# Side-chain replacements in a nanobody against an Aeromonas DUF7079 family protein

Target, a DUF7079 family protein from Aeromonas (possibly one domain of it): MADQVTTKDLYEALSDIFIDNEVDYAHIASIARHFPLVHVEWVLFEWVAPICCTNGCSPVPPVWSGFQSELLWHDIQALLAKQKNAGLVMRFLFHLRGRCLRRVYADEWRTLSALLALE

Starting nanobody, numbered sequentially along the chain: QVQLVESGGGLVQAGGSLRLSCAASGNISDNNVMGWYRQTPGSQRELVATILNYAYYDAGNTNYVDSVKGRFTISGDNAKNTVYLQMSSLKPEDTAVYYCNLFNVIDGFGSYEQYWGQGTQVTVSS

The predicted pose of the binder on its target:
Amino acid sequence: MADQVTTKDLYEALSDIFIDNEVDYAHIASIARHFPLVHVEWVLFEWVAPICCTNGCSPVPPVWSGFQSELLWHDIQALLAKQKNAGLVMRFLFHLRGRCLRRVYADEWRTLSALLALE
Amino acid sequence: QVQLVESGGGLVQAGGSLRLSCAASGNISDNNVMGWYRQTPGSQRELVATILNYAYYDAGNTNYVDSVKGRFTISGDNAKNTVYLQMSSLKPEDTAVYYCNLFNVIDGFGSYEQYWGQGTQVTVSS
């Protein structure tokens, strides 16, 4: 039997960035280092953050507790379907949101990526 | 199954240039990362450059190891599932076996696959 880190594990680990608690970046890095850096960055800003960040540009968040891992998986799958089927206007809006989220969470990404650079 | 076919390695003098190619064939997912790694004897395989091929965004995100930034450029042809590494201003320390890598995301099943090429030797003489 092989213990294999899964893409679901990556989504859950990255979602911890958005909990209103002290973030354990070492734990997140222990999962994320199994994936290419560009994939981790994309997943964070294009898949996880749009679902877990209720107010990157809005002040009214739901409480994210980590109990909702099956909801996270389901919501990511629904988002991927929307992205696959997006027309030009929606693709532009996804692009703008992605750029906004990268600016808002730049410090969090810098912290995580610095740990990923350490082998 | 995915197969990776590498080409373009060889011997070049310091300051010279080489262009590596890697063509991927088989069941390649819509969301994948292709890239190049290199290895010298007795060392672990080192990331050189990666390019992300994901839907709806027009430019593939890239990442490079610091030692090659400004000298190497990774690019892709999504229609051909092919990635290129343009290596310029080559130094003797760039001498290594260069391996193509494909990271294939299988989102519907929460998993991934990883494939490696056979490697191509790059030798930079001083």
């Amino acid at each position: 039997m092989a213990d294999q880190v899964t893409t679901k594990d990556l989504y859950e680990a990255l979602s911890d960035i958005f909990i209103d608690n002290e973030v354990d970046y070492a734990h997140i890095a222990s999962i994320a280092r199994h994936f290419p850096l560009v994939h981790v960055e994309w997943v964070l800003f294009e898949w996880v953050a749009p679902i877990c960040c209720t107010n990157g540009c809005s002040p009214v968040p739901p409480v994210w507790s980590g109990f909702q891992s099956e909801l996270l998986w389901h919501d990511i799958q629904a988002l991927l379907a929307k992205q696959k089927n997006a027309g030009l206007v929606m693709r532009f809006l996804f692009h703008l949101r992605g750029r906004c989220l990268r600016r808002v969470y730049a410090d969090e990404w810098r912290t995580l990526s610095a740990l990923l650079a350490l082998e | 199954q995915v197969q990776l076919v590498e080409s373009g390695g060889g011997l070049v003098q310091a300051g010279g240039s080489l262009r590596l190619s890697c063509a991927a064939s088989g069941n390649i997912s819509d969301n994948n990362v292709m890239g190049w790694y290199r290895q010298t004897p007795g060392s672990q395989r080192e990331l050189v450059a990666t390019i992300l091929n994901y839907a709806y965004y027009d430019a593939g995100n890239t990442n490079y190891v610091d030692s090659v930034k400004g000298r190497f450029t990774i690019s892709g042809d999504n229609a051909k599932n092919t990635v290129y590494l343009q290596m310029s201003s080559l130094k003797p320390e760039d001498t290594a076996v260069y391996y193509c890598n494909l990271f294939n995301v299988i989102d519907g099943f929460g998993s991934y696959e990883q494939y490696w090429g056979q490697g191509t030797q790059v030798t930079v003489s001083s």

All structures and binding outcomes here were computed from modeled complexes rather than measured.

## Asp30→Tyr/Gly110→Ser

Asp30→Tyr/Gly110→Ser was likely a wash for predicted binding, so the starting design remained the incumbent. Binder position 30, in CDR1, only grazed target Lys84 with either side chain. In CDR3, Ser110 retained a backbone hydrogen bond to target Thr7 and added packing on Trp73. Elsewhere, gains by binder Phe109 may have been offset by losses at Tyr56 and Asp107.

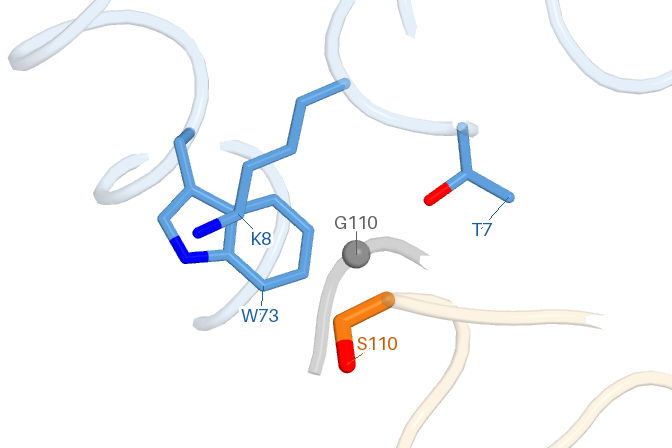
Gly110→Ser beside target Thr7, Lys8 and Trp73, with the old side chain in gray, the new in orange and target residues in blue. The close-ups each come from a single predicted structure, whose polar contacts are dashed; the text goes by what most predictions agree on, which may be fewer bonds.

## Phe103→Pro

For the Phe103→Pro candidate, the prediction was much weaker binding. Phe103, in CDR3, had packed against target Phe35, Pro36 and His39, whereas the proline variant could not be placed reliably. Proline removes the aromatic surface and constrains the backbone, and either change could have been responsible.

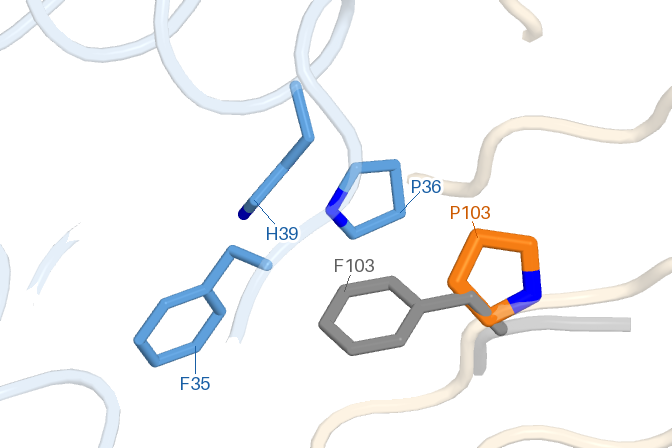
Phe103→Pro with target Phe35, Pro36 and His39.

## Leu52→Phe

Against this target, Leu52→Phe was predicted to be a far worse binder than the incumbent. The CDR2 leucine had rested on target Val38 and Trp42, and with phenylalanine no dependable complex emerged. Both residues are hydrophobic, so the larger, rigid ring was probably the wrong shape for the space.

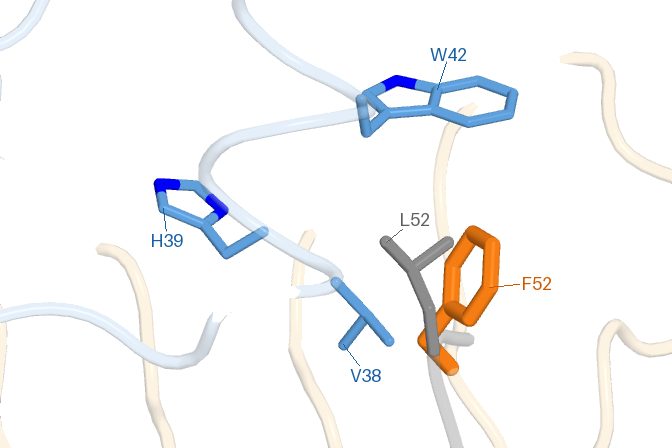
Leu52→Phe with target Val38, His39 and Trp42.

## Gln114→Tyr

Modeling Gln114→Tyr suggested better binding, and this candidate became the incumbent. The CDR3 glutamine had made no lasting contact, but tyrosine packed on target Pro36 and hydrogen-bonded to the backbone of His34. Aromatic rings pack well against proline, and the hydroxyl offers a polar anchor at the same time. Binder Tyr112 also gained contacts with target Val5 and Thr6, and together these additions apparently outweighed losses at binder Asp107 and Ser111.

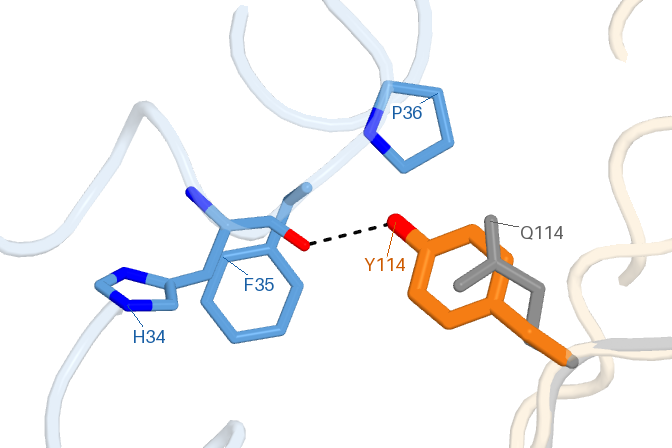
Gln114→Tyr with target His34, Phe35 and Pro36.

## Leu52→Val

Leu52→Val was likely a setback for predicted binding. Valine still touched target Val38 and Trp42, but binder Val33 lost its packing on target Pro36, while binder Asn63 picked up Val38. The shorter side chain may have filled the site less completely. Taken with the phenylalanine result, this pointed to a preference for leucine's size and shape.

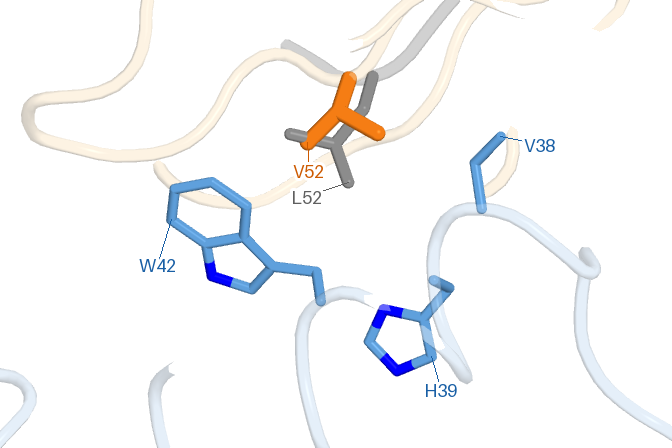
Leu52→Val with target Val38, His39 and Trp42.

## Phe103→Tyr

The Phe103→Tyr candidate was expected to bind much more poorly. Its ring still lay against target Phe35, Pro36 and His39, but binder Gly110 and Tyr112 lost contacts with target Thr7. The added hydroxyl may have been hard to accommodate, disturbing the rest of CDR3, although the contacts alone did not account for so large a decline.

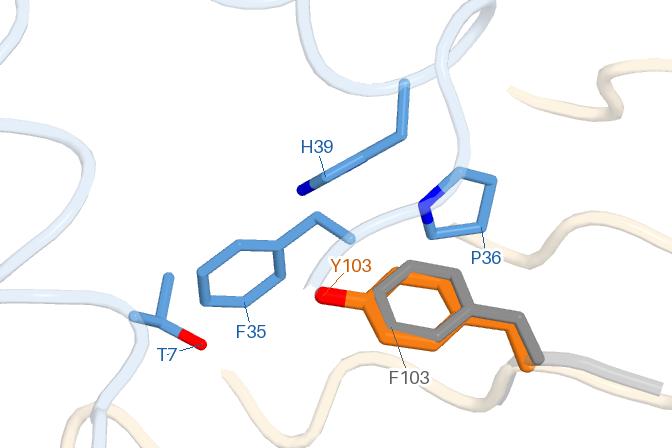
Phe103→Tyr with target Thr7, Phe35, Pro36 and His39.

## Tyr114→Asn

Compared with the incumbent, Tyr114→Asn was a worse binder in the predictions. Asparagine held neither the hydrogen bond to the target His34 backbone nor the packing on Pro36, and binder Tyr112 released target Val5 and Thr6. Like the original glutamine, this amide failed to engage, supporting the inference that tyrosine's ring and reach mattered.

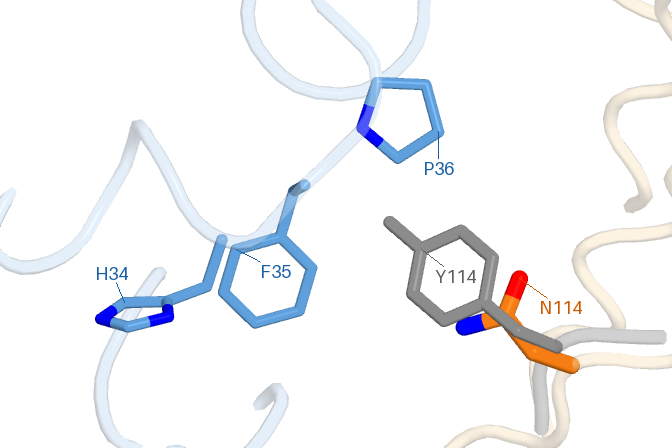
Tyr114→Asn with target His34, Phe35 and Pro36.

## Tyr54→Gln

Modeling Tyr54→Gln suggested far poorer binding. The CDR2 tyrosine had hydrogen-bonded to target His39 and packed on His39, Trp42 and Trp47; the glutamine variant had no well-defined binding position. Glutamine can form hydrogen bonds, but it presumably could not substitute for a broad ring among these aromatic side chains.

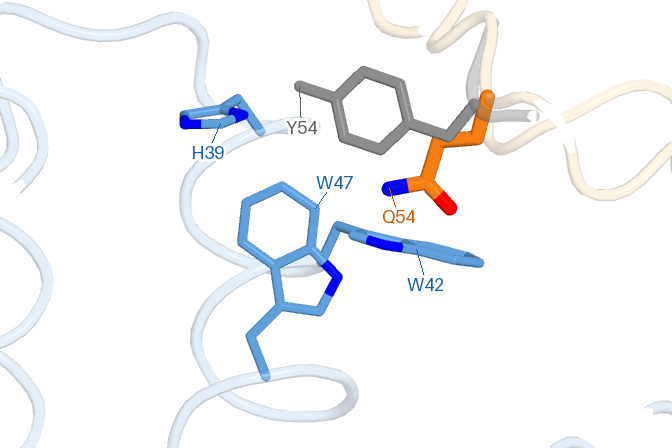
Tyr54→Gln, laid onto the earlier design's pose, with target His39, Trp42 and Trp47.

## Val33→Tyr

Val33→Tyr was likely a large setback for predicted binding. The compact CDR1 valine had packed on both Pro36 and Val38 of the target, but tyrosine kept only Pro36. Binder Tyr112 also lost target Val5 and Thr6, suggesting that the extra bulk disturbed the fit beyond its immediate neighbors.

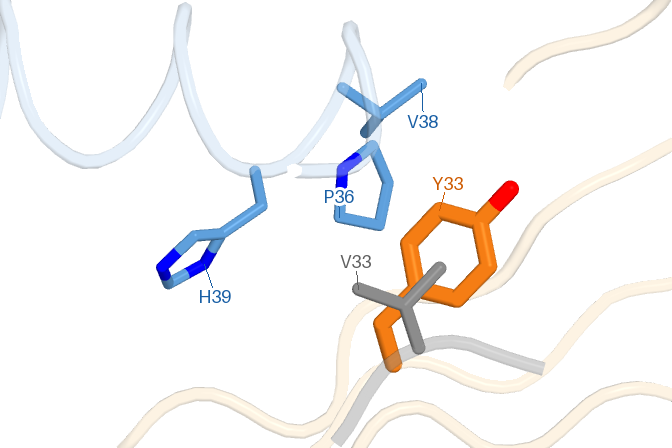
Val33→Tyr with target Pro36, Val38 and His39.

## Ser111→Thr

With Ser111→Thr, the nanobody was expected to bind about as well as before, and the incumbent stood. Both side chains at this CDR3 position merely brushed target Thr7, so the added methyl group probably had little to act on. Elsewhere, binder Asp107 regained target Leu80, while binder Tyr56 lost its backbone hydrogen bond to Arg91.

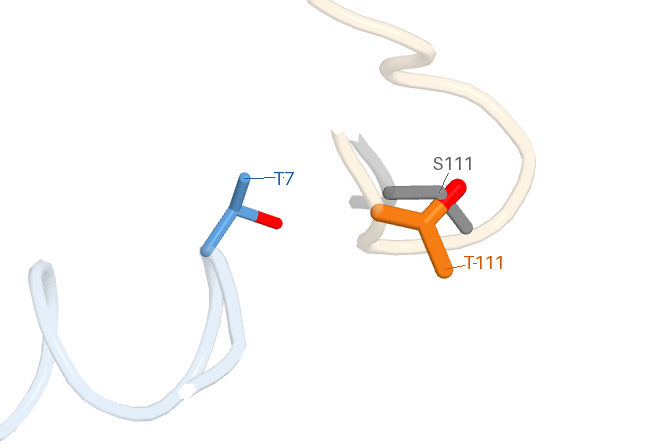
Ser111→Thr with target Thr7.

## Leu52→Tyr/Tyr56→Ile

Leu52→Tyr/Tyr56→Ile was predicted to be a far worse binder than the incumbent. Tyr52 preserved packing on target Val38 and Trp42. Also in CDR2, Ile56 kept target Trp42 and Gln83 but gave up the tyrosine's packing on Phe94 and its hydrogen bonds to Glu46 and Arg91. The two effects could not be separated, although an aromatic ring at position 52 had already fared badly alone.

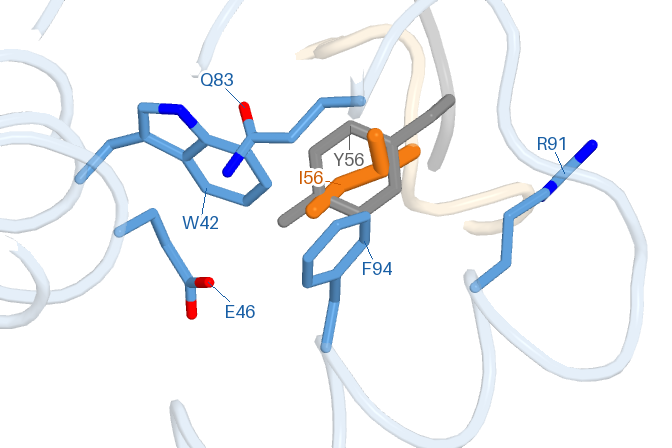
Tyr56→Ile with target Trp42, Glu46, Gln83, Arg91 and Phe94.

## Asn31→Leu

Modeling Asn31→Leu suggested stronger binding, and the candidate became the incumbent, with Tyr114 retained. The CDR1 asparagine had scarcely reached target Trp47, whereas leucine packed on His39, Trp42 and Trp47. A nonpolar side chain plausibly suited this aromatic patch better than an amide did. CDR2 adjusted as well: binder Tyr54 left target His39 for Leu80 and Gln83, hydrogen-bonding to the latter, and binder Tyr56 left Trp42.

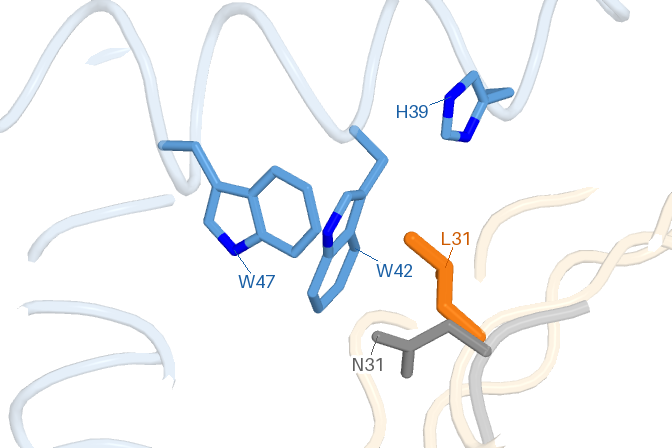
Asn31→Leu with target His39, Trp42 and Trp47.

## Tyr56→Leu

Tyr56→Leu was likely neutral for predicted binding and was not kept. In this incumbent, Tyr56 lay against target Leu80, Gln83 and Lys84, of which leucine retained only Lys84. Binder Tyr54 also lost Leu80 and Gln83, while binder Tyr57 gained a hydrogen bond to the Gln83 backbone. The ring at position 56 thus seemed dispensable, at least with Leu31 present.

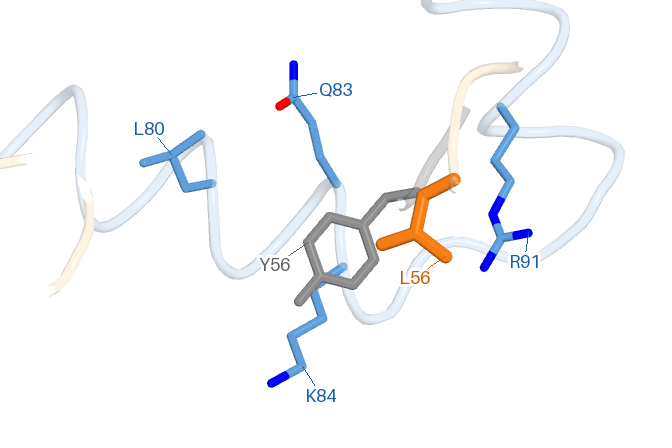
Tyr56→Leu with target Leu80, Gln83, Lys84 and Arg91.

## Gly110→Tyr

For Gly110→Tyr, the prediction was roughly unchanged binding, leaving the incumbent in place. Tyrosine maintained the backbone hydrogen bond to target Thr7 and added packing on Lys8 and Trp73, while binder Tyr54 lost target Leu80. There was evidently room for a large side chain here, but added packing brought no net benefit.

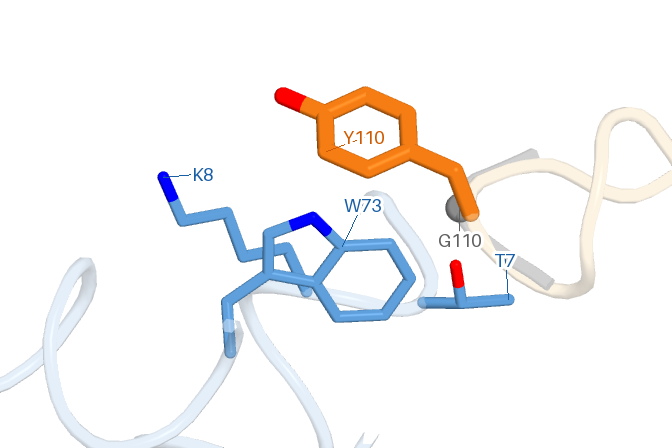
Gly110→Tyr with target Thr7, Lys8 and Trp73.

## Leu31→Phe

Against the target, Leu31→Phe was a weaker predicted binder than the incumbent. Phenylalanine met the same target residues as leucine: His39, Trp42 and Trp47. However, binder Tyr54, Tyr56 and Tyr57 lost packing on target Leu80, Gln83 and Glu46, respectively. The larger ring may have occupied the patch at the expense of the neighboring CDR2 loop.

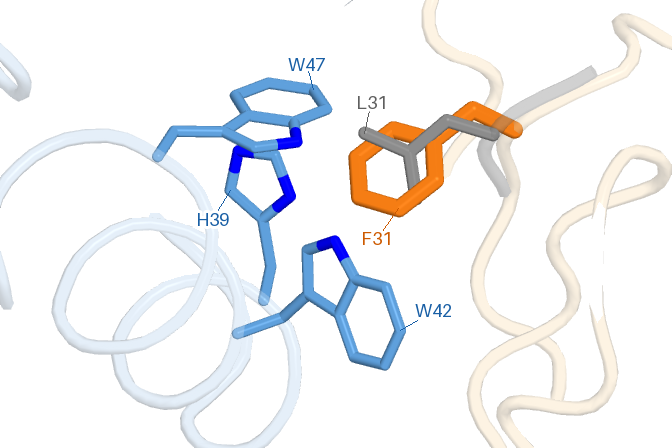
Leu31→Phe with target His39, Trp42 and Trp47.

## Tyr57→Leu

Modeling Tyr57→Leu suggested essentially unchanged binding, and the replacement was not adopted. Leucine preserved this CDR2 residue's packing on target Trp42, Gln83, Arg91 and Phe94, but lost all contact with Glu46 and the hydrogen bond to Gln83. Nonpolar coverage therefore appeared to matter more here than the tyrosine hydroxyl.

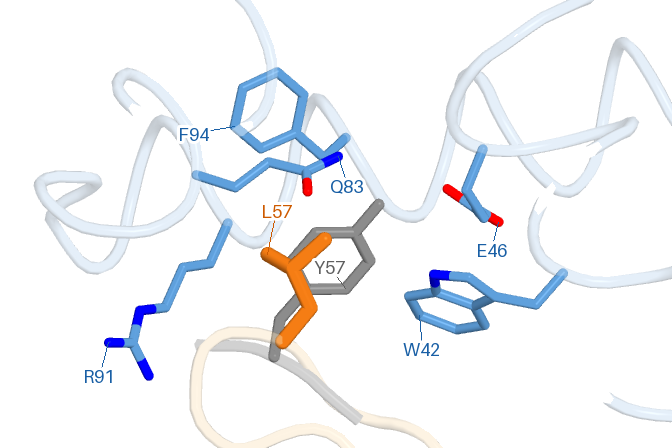
Tyr57→Leu with target Trp42, Glu46, Gln83, Arg91 and Phe94.

## Gly110→Glu/Ser111→His

Gly110→Glu/Ser111→His was likely an improvement in predicted binding, and both replacements joined Leu31 and Tyr114 in the new incumbent. Glu110 kept the backbone hydrogen bond to target Thr7, packed on Lys8 and Trp73, and formed a salt bridge with Lys8. His111, like the serine before it, hardly met Thr7. Because Tyr110 had made similar packing contacts without benefit, charge pairing was a plausible explanation, but neither replacement was tested alone.

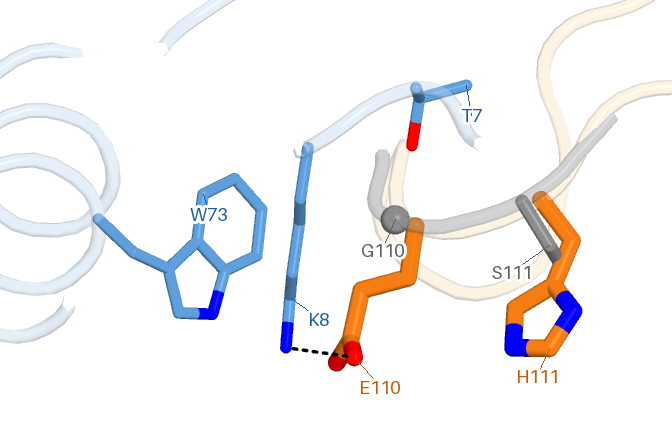
Gly110→Glu/Ser111→His with target Thr7, Lys8 and Trp73.

## Thr50→Met

The Thr50→Met candidate was expected to bind far more weakly. The CDR2 threonine had only skimmed target Val38, yet with methionine no reliable arrangement of the complex was found. That marginal contact did not explain the result; the longer side chain may have crowded the interface or disturbed the nanobody's own packing.

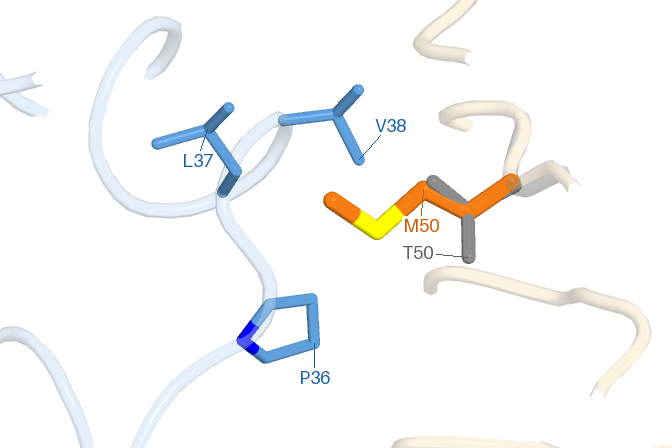
Thr50→Met, laid onto the earlier design's pose, with target Pro36, Leu37 and Val38.

## The resulting design

The best design carried Asn31→Leu/Gly110→Glu/Ser111→His/Gln114→Tyr. It was predicted to bind far better than the starting nanobody, with a confidently modeled interface.

Final sequence: QVQLVESGGGLVQAGGSLRLSCAASGNISDLNVMGWYRQTPGSQRELVATILNYAYYDAGNTNYVDSVKGRFTISGDNAKNTVYLQMSSLKPEDTAVYYCNLFNVIDGFEHYEYYWGQGTQVTVSS

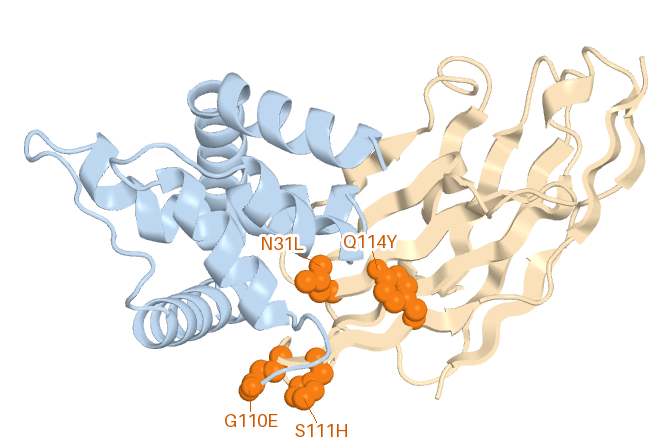
The whole final complex, with the target in pale blue, the binder in pale orange and the side chains that differ from the start as orange spheres.

## What the predictions favored

The predictions favored closely fitted nonpolar side chains over the target surface formed by Phe35, Pro36, Val38, His39, Trp42 and Trp47. On the binder, this meant leucine at 31 and 52, valine at 33, phenylalanine at 103 and tyrosine at 54, the last also hydrogen-bonding to target Gln83. Binder positions 56 and 57 extended the interface toward target Gln83, Lys84, Arg91 and Phe94, and each accepted leucine in place of tyrosine.

In CDR3, the models favored tyrosine at 114, packing on target Pro36 and bonding to the His34 backbone. Binder Phe109 and Tyr112 held the target's N-terminal region. Position 110 tolerated varied side chains while keeping its backbone bond to target Thr7, and glutamate there, opposite target Lys8, was favored in combination with His111.

The replacements to avoid were aromatic rings at binder positions 31, 33 and 52, valine at 52, methionine at 50, amides at 54 and 114, and proline or even tyrosine at 103. Across the central patch, size and shape appeared to count as much as hydrophobicity.